# Designing a nanobody against a PqqD family protein

The target is a PqqD family protein from Alphaproteobacteria.

Target sequence: MPNAPISESSTSSRNPALIATEVDGEVVMMHLDLGRYFGLDSIATDIWKRLETPMTFAALIDGLQADYEAERAVIAADVARLLAEMADKGLVALG

Starting nanobody, numbered sequentially along the chain: QVQLVESGGGLVQPGRSLRLSCAASGYISIIDDMAWYRQAPGKQRELVASITVVGITNYADSVKGRFTISRDNGKNTVYLQMNSLKPEDTAVYYCNVEYEDYWGQGTQVTVSS

A model of the two together, with the target as the first chain:
């Protein structure tokens, strides 16, 4: 599957091979297939929580824009970078 | 971008101890395993110790029982307590975020009479 740029209609979803828990408001997870652990900061935790069900990039940005004081283009750039990092680490799948 | 700064190296006699620290700066949204590596002149860089986000550790056989890795996730800091130092531990010690190409400049540890 090619690594395409994230478009507004791209769908992101959690990798089901993860076990996650929350410690002091931040997610800690284990990747069962890789046997690796990851910790998420507050913004990465927020995104991961929103992905309880698959979401399009547009919907994710809309939700974050409602909660954060930043221009949509800035939020979109930051979220795209973070989703790509999460995908590279096997935490999410990008559609 | 992330920058790693090692400290705590120096010149010590065999049998003495040193404690290395490594602090990460910059934005880190996803925390991963951290590790200490070392490289002696003319040798390849080798893993010394690693530690997961949840505190699970792994050590090279040559340092087991003498070195202890620990971390403070709240400060994005990793430590290496080095006891019973031997001349063969002489090297530049680097900290690293595993699976990311984030390396510090290293700190020299020299163990000599």
């Amino acid at each position: 599957m090619p690594n395409a740029p994230i478009s507004e209609s791209s769908t992101s979803s959690r990798n089901p091979a993860l076990i996650a828990t929350e410690v002091d408001g931040e997610v800690v997870m284990m990747h069962l297939d890789l046997g690796r652990y990851f910790g998420l900061d507050s913004i990465a935790t927020d995104i991961w929580k929103r992905l309880e069900t698959p979401m399009t990039f547009a919907a994710l940005i809309d939700g974050l824009q409602a909660d954060y004081e930043a221009e949509r283009a800035v939020i979109a750039a930051d979220v795209a970078r973070l989703l790509a990092e999460m995908a590279d680490k096997g935490l999410v799948a990008l559609g | 971008q992330v920058q790693l700064v090692e400290s705590g190296g120096g010149l010590v006699q065999p049998g003495r101890s040193l404690r290395l620290s490594c602090a990460a700066s910059g934005y880190i949204s996803i925390i991963d395993d951290m590790a200490w590596y070392r490289q002696a002149p003319g040798k390849q860089r080798e893993l010394v110790a690693s530690i997961t986000v949840v505190g699970i550790t792994n050590y090279a056989d040559s340092v087991k029982g003498r070195f202890t890795i620990s971390r403070d996730n709240g400060k994005n800091t990793v430590y290496l307590q080095m006891n019973s130092l031997k001349p063969e531990d002489t090297a530049v010690y680097y900290c690293n975020v595993e699976y990311e190409d984030y390396w510090g400049q290293g700190t020299q540890v020299t163990v000599s009479s």

All structures and binding outcomes here are predictions from computed models, not measurements.

## Trial 1

Thr52→Val with Tyr99→Phe: keep or toss? Toss; predicted binding worsens.

In the starting binder, Thr52 of CDR2 touches target Tyr37, and Tyr99 of CDR3 rests against target Arg36. Both edits remove a hydroxyl, but the variant cannot be placed reliably, so contacts do not explain the loss.

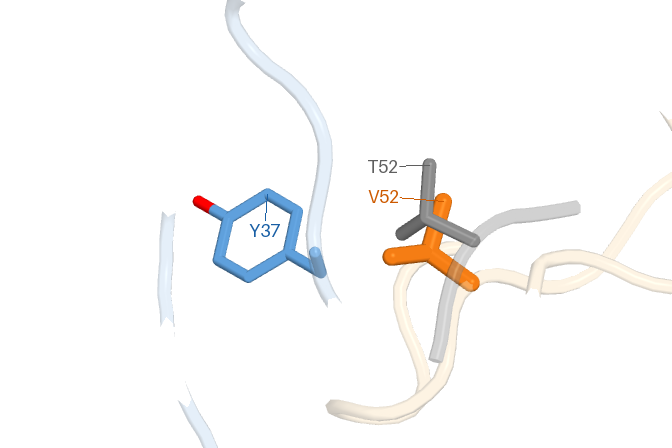
Thr52→Val near target Tyr37, with the old side chain gray, the new one orange and target residues blue. In every panel, a dashed line is a polar contact in that particular model; some don't hold up in repeat predictions, and the text doesn't count them.

## Trial 2

Is Ser29→Val with Thr52→Trp bad news for binding? Yes, the prediction is worse.

Ser29 in CDR1 hydrogen-bonds to target Asp41 through both backbone and side chain. Valine cannot make the side-chain bond, and tryptophan may crowd target Tyr37. With no trustworthy pose, both explanations are guesses.

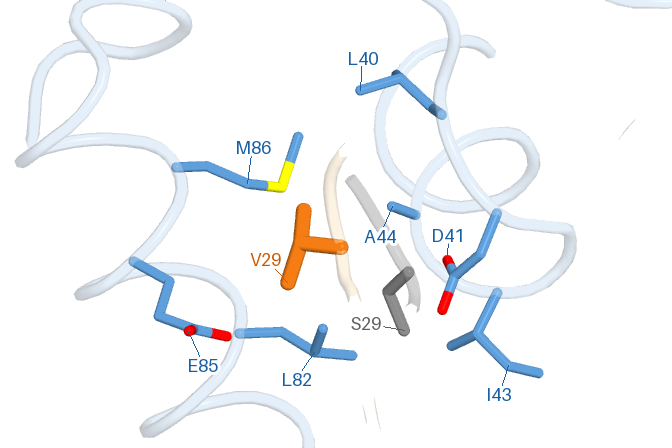
Ser29→Val with nearby target residues, including Leu40, Asp41 and Leu82.

## Trial 3

Is Tyr99→Gln a gain-of-affinity edit? No, predicted affinity is about the same, and Tyr99 stays.

Glutamine lies against target Arg36 as tyrosine does, suggesting that this contact needs no aromatic ring.

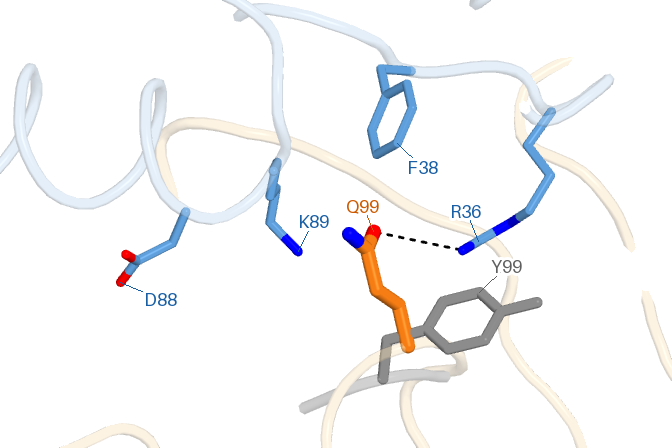
Tyr99→Gln with target Arg36, Phe38, Asp88 and Lys89.

## Trial 4

How would you describe the impact of Ile30→Tyr with Tyr99→His on binding? Negative, according to the prediction.

Ile30 in CDR1 sits in a largely hydrophobic pocket formed by target Phe38, Leu40, Leu82, Glu85, Met86, Lys89 and Leu91. Tyrosine may be too large for it. The variant's placement is uncertain, however, and histidine in the position facing target Arg36 could also contribute.

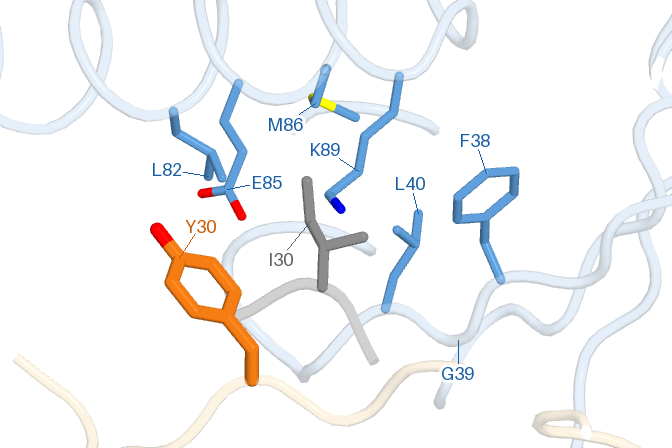
Ile30→Tyr overlaid on the earlier pose, among target residues including Phe38, Leu40 and Met86.

## Trial 5

Is Tyr99→Ser an improvement or a regression over the best design so far? Neither; predicted binding is on par, so the edit is not kept.

Serine trades the ring's contact with target Arg36 for hydrogen bonds to Arg36 and Lys89. A hydroxyl suits these basic residues, but the exchange appears to be even.

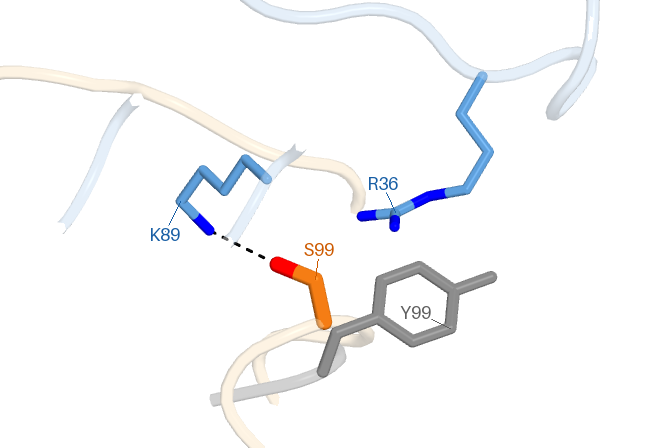
Ser in place of Tyr99, with target Arg36 and Lys89.

## Trial 6

Ser29→Ile with Ile30→Tyr: keep or toss? Toss; predicted binding is far worse.

The binder gives up the hydroxyl that bonds to target Asp41 and again has a bulky ring where isoleucine filled the pocket. Disturbing neighboring anchors together could explain the large drop, though no dependable pose emerges to confirm it.

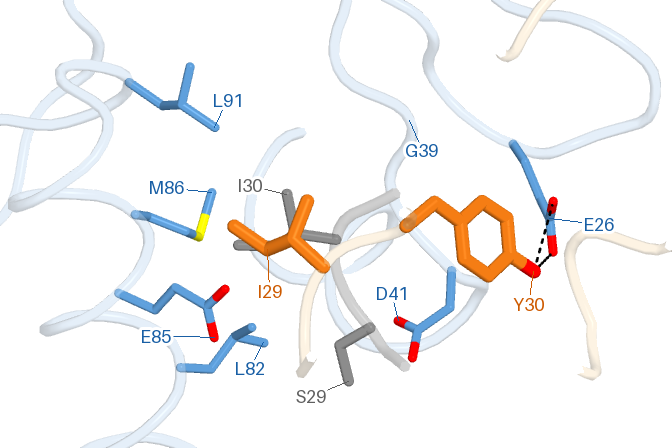
Ser29→Ile and Ile30→Tyr with target residues including Asp41, Leu82, Met86 and Leu91.

## Trial 7

Does Thr52→Tyr with Glu100→Tyr spell bad news for binding? Yes, modeled binding weakens.

Glu100 in CDR3 forms a salt bridge with target Lys89, although it also lies near the like-charged Asp88. Tyrosine removes both attraction and repulsion, while the other edit adds bulk beside target Tyr37. The resulting complex is too uncertain to show which matters.

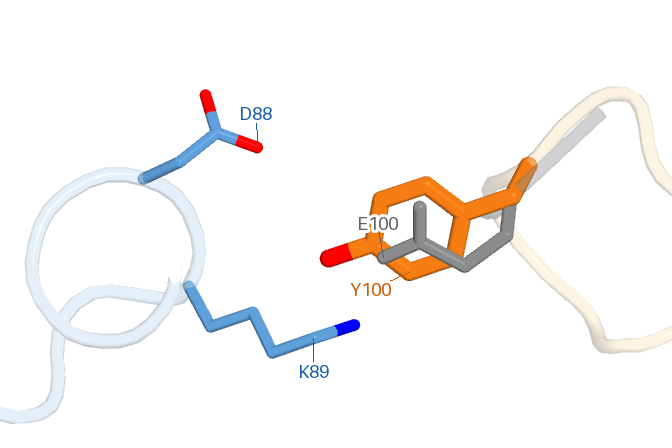
Glu100→Tyr overlaid on the earlier pose, with target Asp88 and Lys89.

## Trial 8

Does Tyr99→Arg gain affinity? No, computed affinity is essentially unchanged, and the starting design remains the best so far.

Arginine still lies against target Arg36 despite their shared positive charge. With glutamine and serine also tolerated, position 99 seems undemanding.

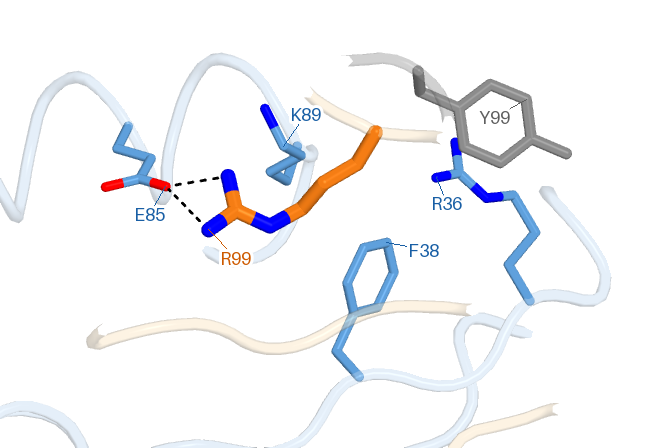
Tyr99→Arg with target Arg36, Phe38, Glu85 and Lys89.

## Trial 9

What impact do Ile30→Glu and Tyr99→Trp have on binding? A strongly negative one, in the prediction.

Glutamate would bring a negative charge into the greasy pocket, close to target Glu85. That is the likelier cause, given the tolerance at position 99, but tryptophan is not tested alone and the variant has no reliable pose.

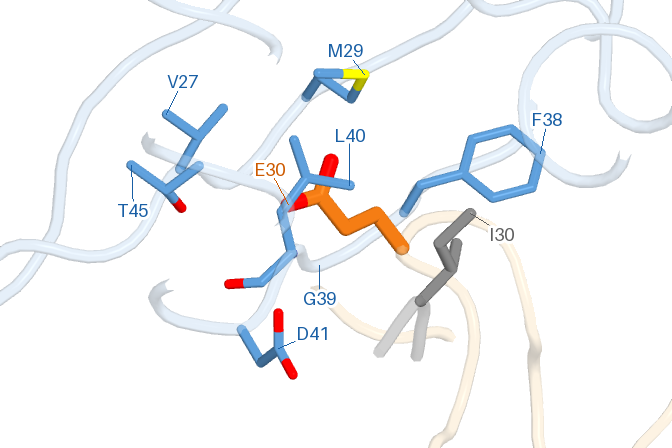
Ile30→Glu overlaid on the earlier pose, with target residues including Phe38, Gly39 and Leu40.

## Trial 10

Is Ser29→Gly with Asp32→Glu an improvement or a regression? A predicted improvement, and this becomes the best design so far.

Gly29 keeps the backbone hydrogen bond to target Asp41 but loses the side-chain one. Glu32, also in CDR1, retains aspartate's salt bridges to target Arg36 and Lys89 and its contact with Phe38, and now nestles against Lys89 too.

Elsewhere, binder Ile30 loses touch with target Phe38 and Leu40, and binder Ile56 with Tyr37. Glutamate's longer reach may outweigh these losses, but neither edit is tested alone.

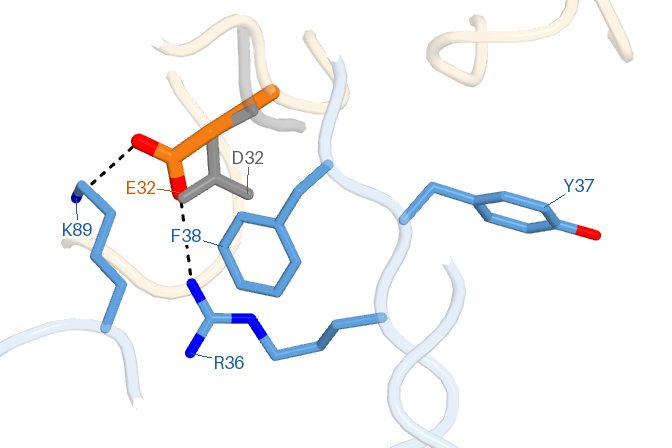
Asp32→Glu with target Arg36, Tyr37, Phe38 and Lys89.

## Trial 11

Val54→Ile: keep or toss? Either would do, as predicted binding hardly moves; Val54 stays.

Both side chains touch target Tyr37 from CDR2, and the extra carbon finds no new partner.

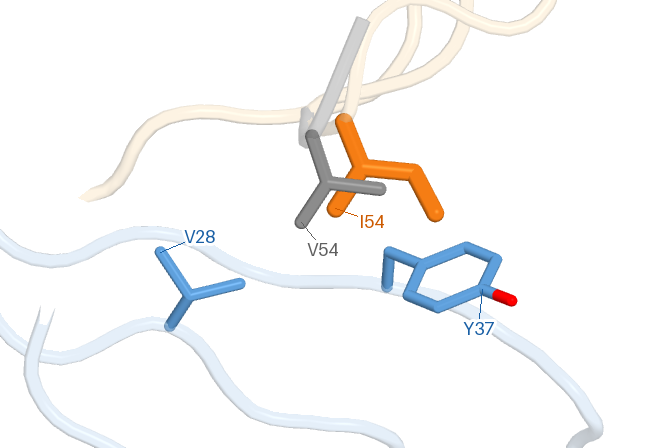
Val54→Ile with target Val28 and Tyr37.

## Trial 12

Is Gly29→Glu bad news for binding? No, the prediction is good news, and the edit is carried forward.

Glu29 preserves the backbone bond to target Asp41, leans against Asp41 and Leu82, and forms a salt bridge with Arg81. Binder Ile30 regains target Phe38 and Leu40, and binder Asp33 gains a hydrogen bond to the backbone of target Tyr37. These additions apparently outweigh the cost of placing a negative charge near target Glu85.

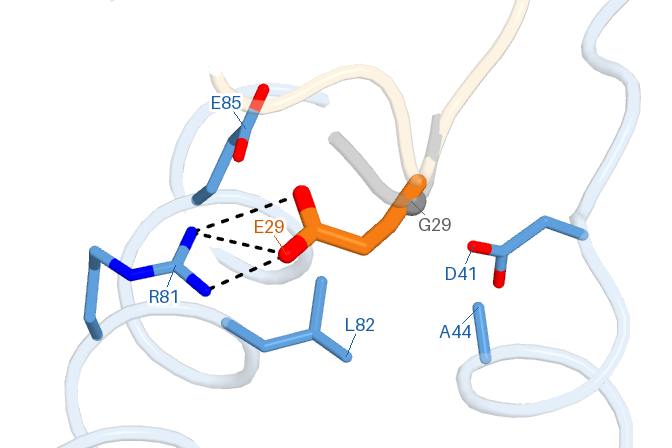
Gly29→Glu with target Asp41, Ala44, Arg81, Leu82 and Glu85.

## Trial 13

Do Tyr27→Asp and Ile31→His raise affinity? No, predicted affinity falls sharply.

Both positions are in CDR1. Tyr27 rests against target Arg81, while Ile31 lies against Gly39 in a target strand and bonds to it backbone to backbone. Histidine might upset that close pairing, or the lost tyrosine ring might matter; the model cannot settle on a pose that would tell us.

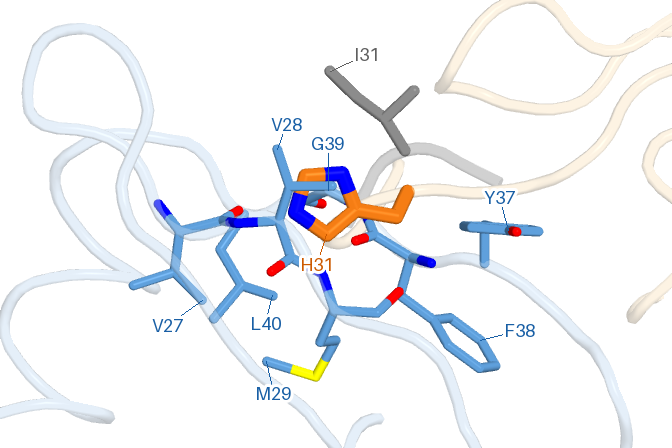
Ile31→His overlaid on the earlier pose, with target residues including Tyr37, Phe38 and Gly39.

## Trial 14

How would you describe the impact of Ile31→Asn with Asp33→Asn? Very negative for predicted binding.

Both binder residues meet the same target strand, Ile31 at Gly39 and Asp33 at Tyr37, where it touches the residue and hydrogen-bonds to its backbone. The edits remove a branched side chain and a negative charge, which may loosen this pairing. No credible pose is available to check.

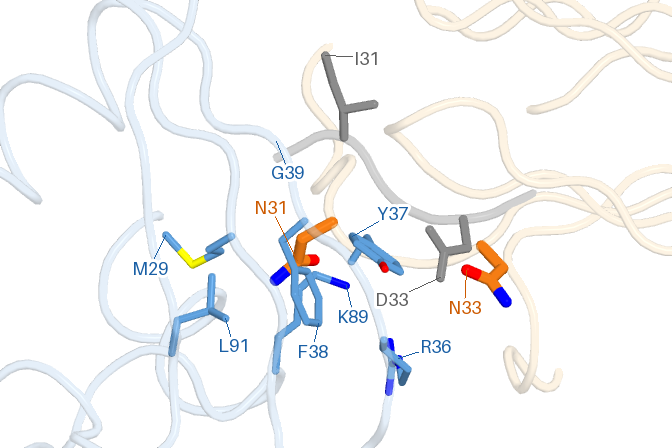
Ile31→Asn and Asp33→Asn overlaid on the earlier pose, with target residues including Tyr37, Phe38 and Gly39.

## Trial 15

Is Glu29→Ser with Ile31→Thr an improvement or a regression over the best design so far? An improvement in computed binding, and both edits are kept.

Ser29 gives up glutamate's contacts with target Arg81 and Leu82, but escapes the repulsion from Glu85 and restores the side-chain hydrogen bond to Asp41. Thr31 keeps the backbone pairing with target Gly39 and adds a hydroxyl bond to that residue's backbone. It is branched next to the backbone like isoleucine, a shape that suits strands and that histidine and asparagine lack.

Binder Tyr27 leaves target Arg81 and hydrogen-bonds to Asp41, while binder Glu32 and Glu100 lose salt bridges to target Arg36. The new hydrogen bonds plausibly account for the gain, but neither edit can take the credit alone.

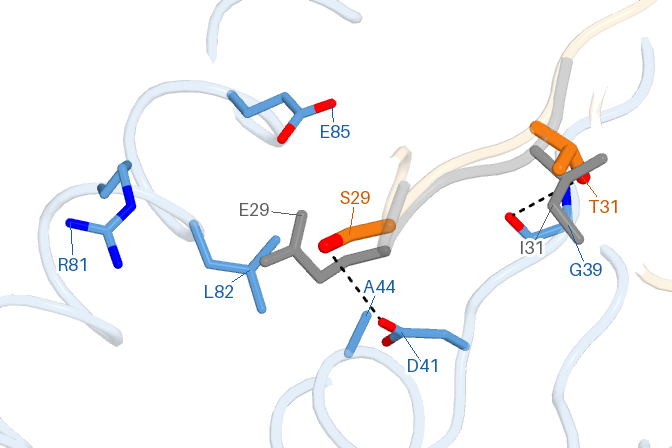
Glu29→Ser and Ile31→Thr with target residues including Gly39, Asp41, Arg81 and Glu85.

## Trial 16

Glu32→Trp with Ile56→Leu: keep or toss? Toss; modeled binding is much weaker.

Trp32 still touches target Phe38 and Lys89 but cannot form the salt bridge to Lys89, and binder Ile30 loses contact with target Lys89 and Leu91. In CDR2, Ile56 only grazes target Tyr37, and leucine makes no lasting contact. Position 32 is therefore the likelier source of the loss, perhaps through both lost charge and added bulk.

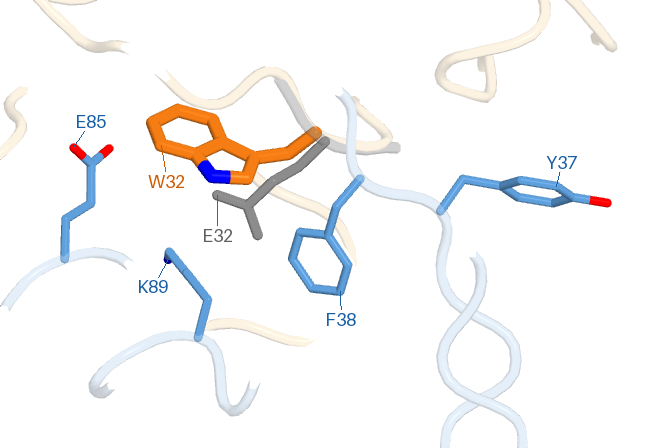
Glu32→Trp with target Tyr37, Phe38, Glu85 and Lys89.

## What the target wants from a binder

The best design overall comes from trial 15 and differs from the start by Ile31→Thr and Asp32→Glu. Its predicted binding is far better than the start's, although the modeled interface is only moderately certain.

Final sequence: QVQLVESGGGLVQPGRSLRLSCAASGYISITEDMAWYRQAPGKQRELVASITVVGITNYADSVKGRFTISRDNGKNTVYLQMNSLKPEDTAVYYCNVEYEDYWGQGTQVTVSS

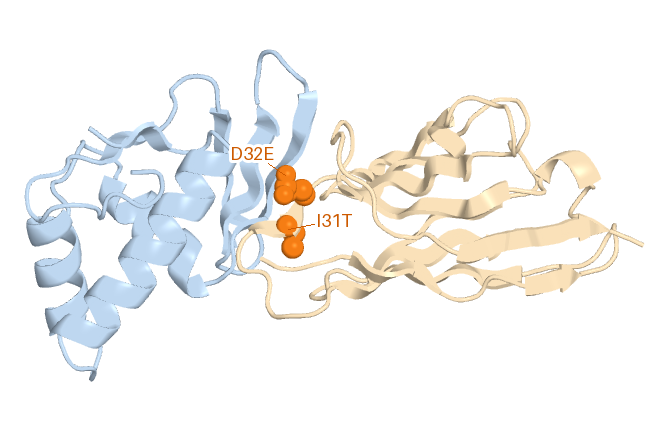
The final complex, with the target pale blue, the binder pale orange and side chains that differ from the start as orange spheres.

CDR1 carries most of the interface. The predictions favor isoleucine at binder position 30, filling the pocket between target Phe38, Leu40 and Met86, and a small, branched threonine at 31 that hydrogen-bonds to target Gly39. They favor an acid at 32, with glutamate reaching target Lys89, and retaining Asp33 against Tyr37. Position 29 keeps its backbone bond to target Asp41 as serine, glycine or glutamate. Glutamate does better than glycine, and the best design uses serine, which joins binder Tyr27 in bonding to Asp41.

In CDR2, Thr52, Val53 and Val54 gather around target Tyr37, and isoleucine serves equally well at 54. Position 99 in CDR3 accepts varied side chains beside target Arg36.

The predictions argue against valine or isoleucine at 29, tyrosine or glutamate at 30, histidine or asparagine at 31, tryptophan at 32, and replacing Tyr27, Asp33 or Thr52. Each of these warnings rests on paired edits, mostly with uncertain poses, so none is established for a single residue.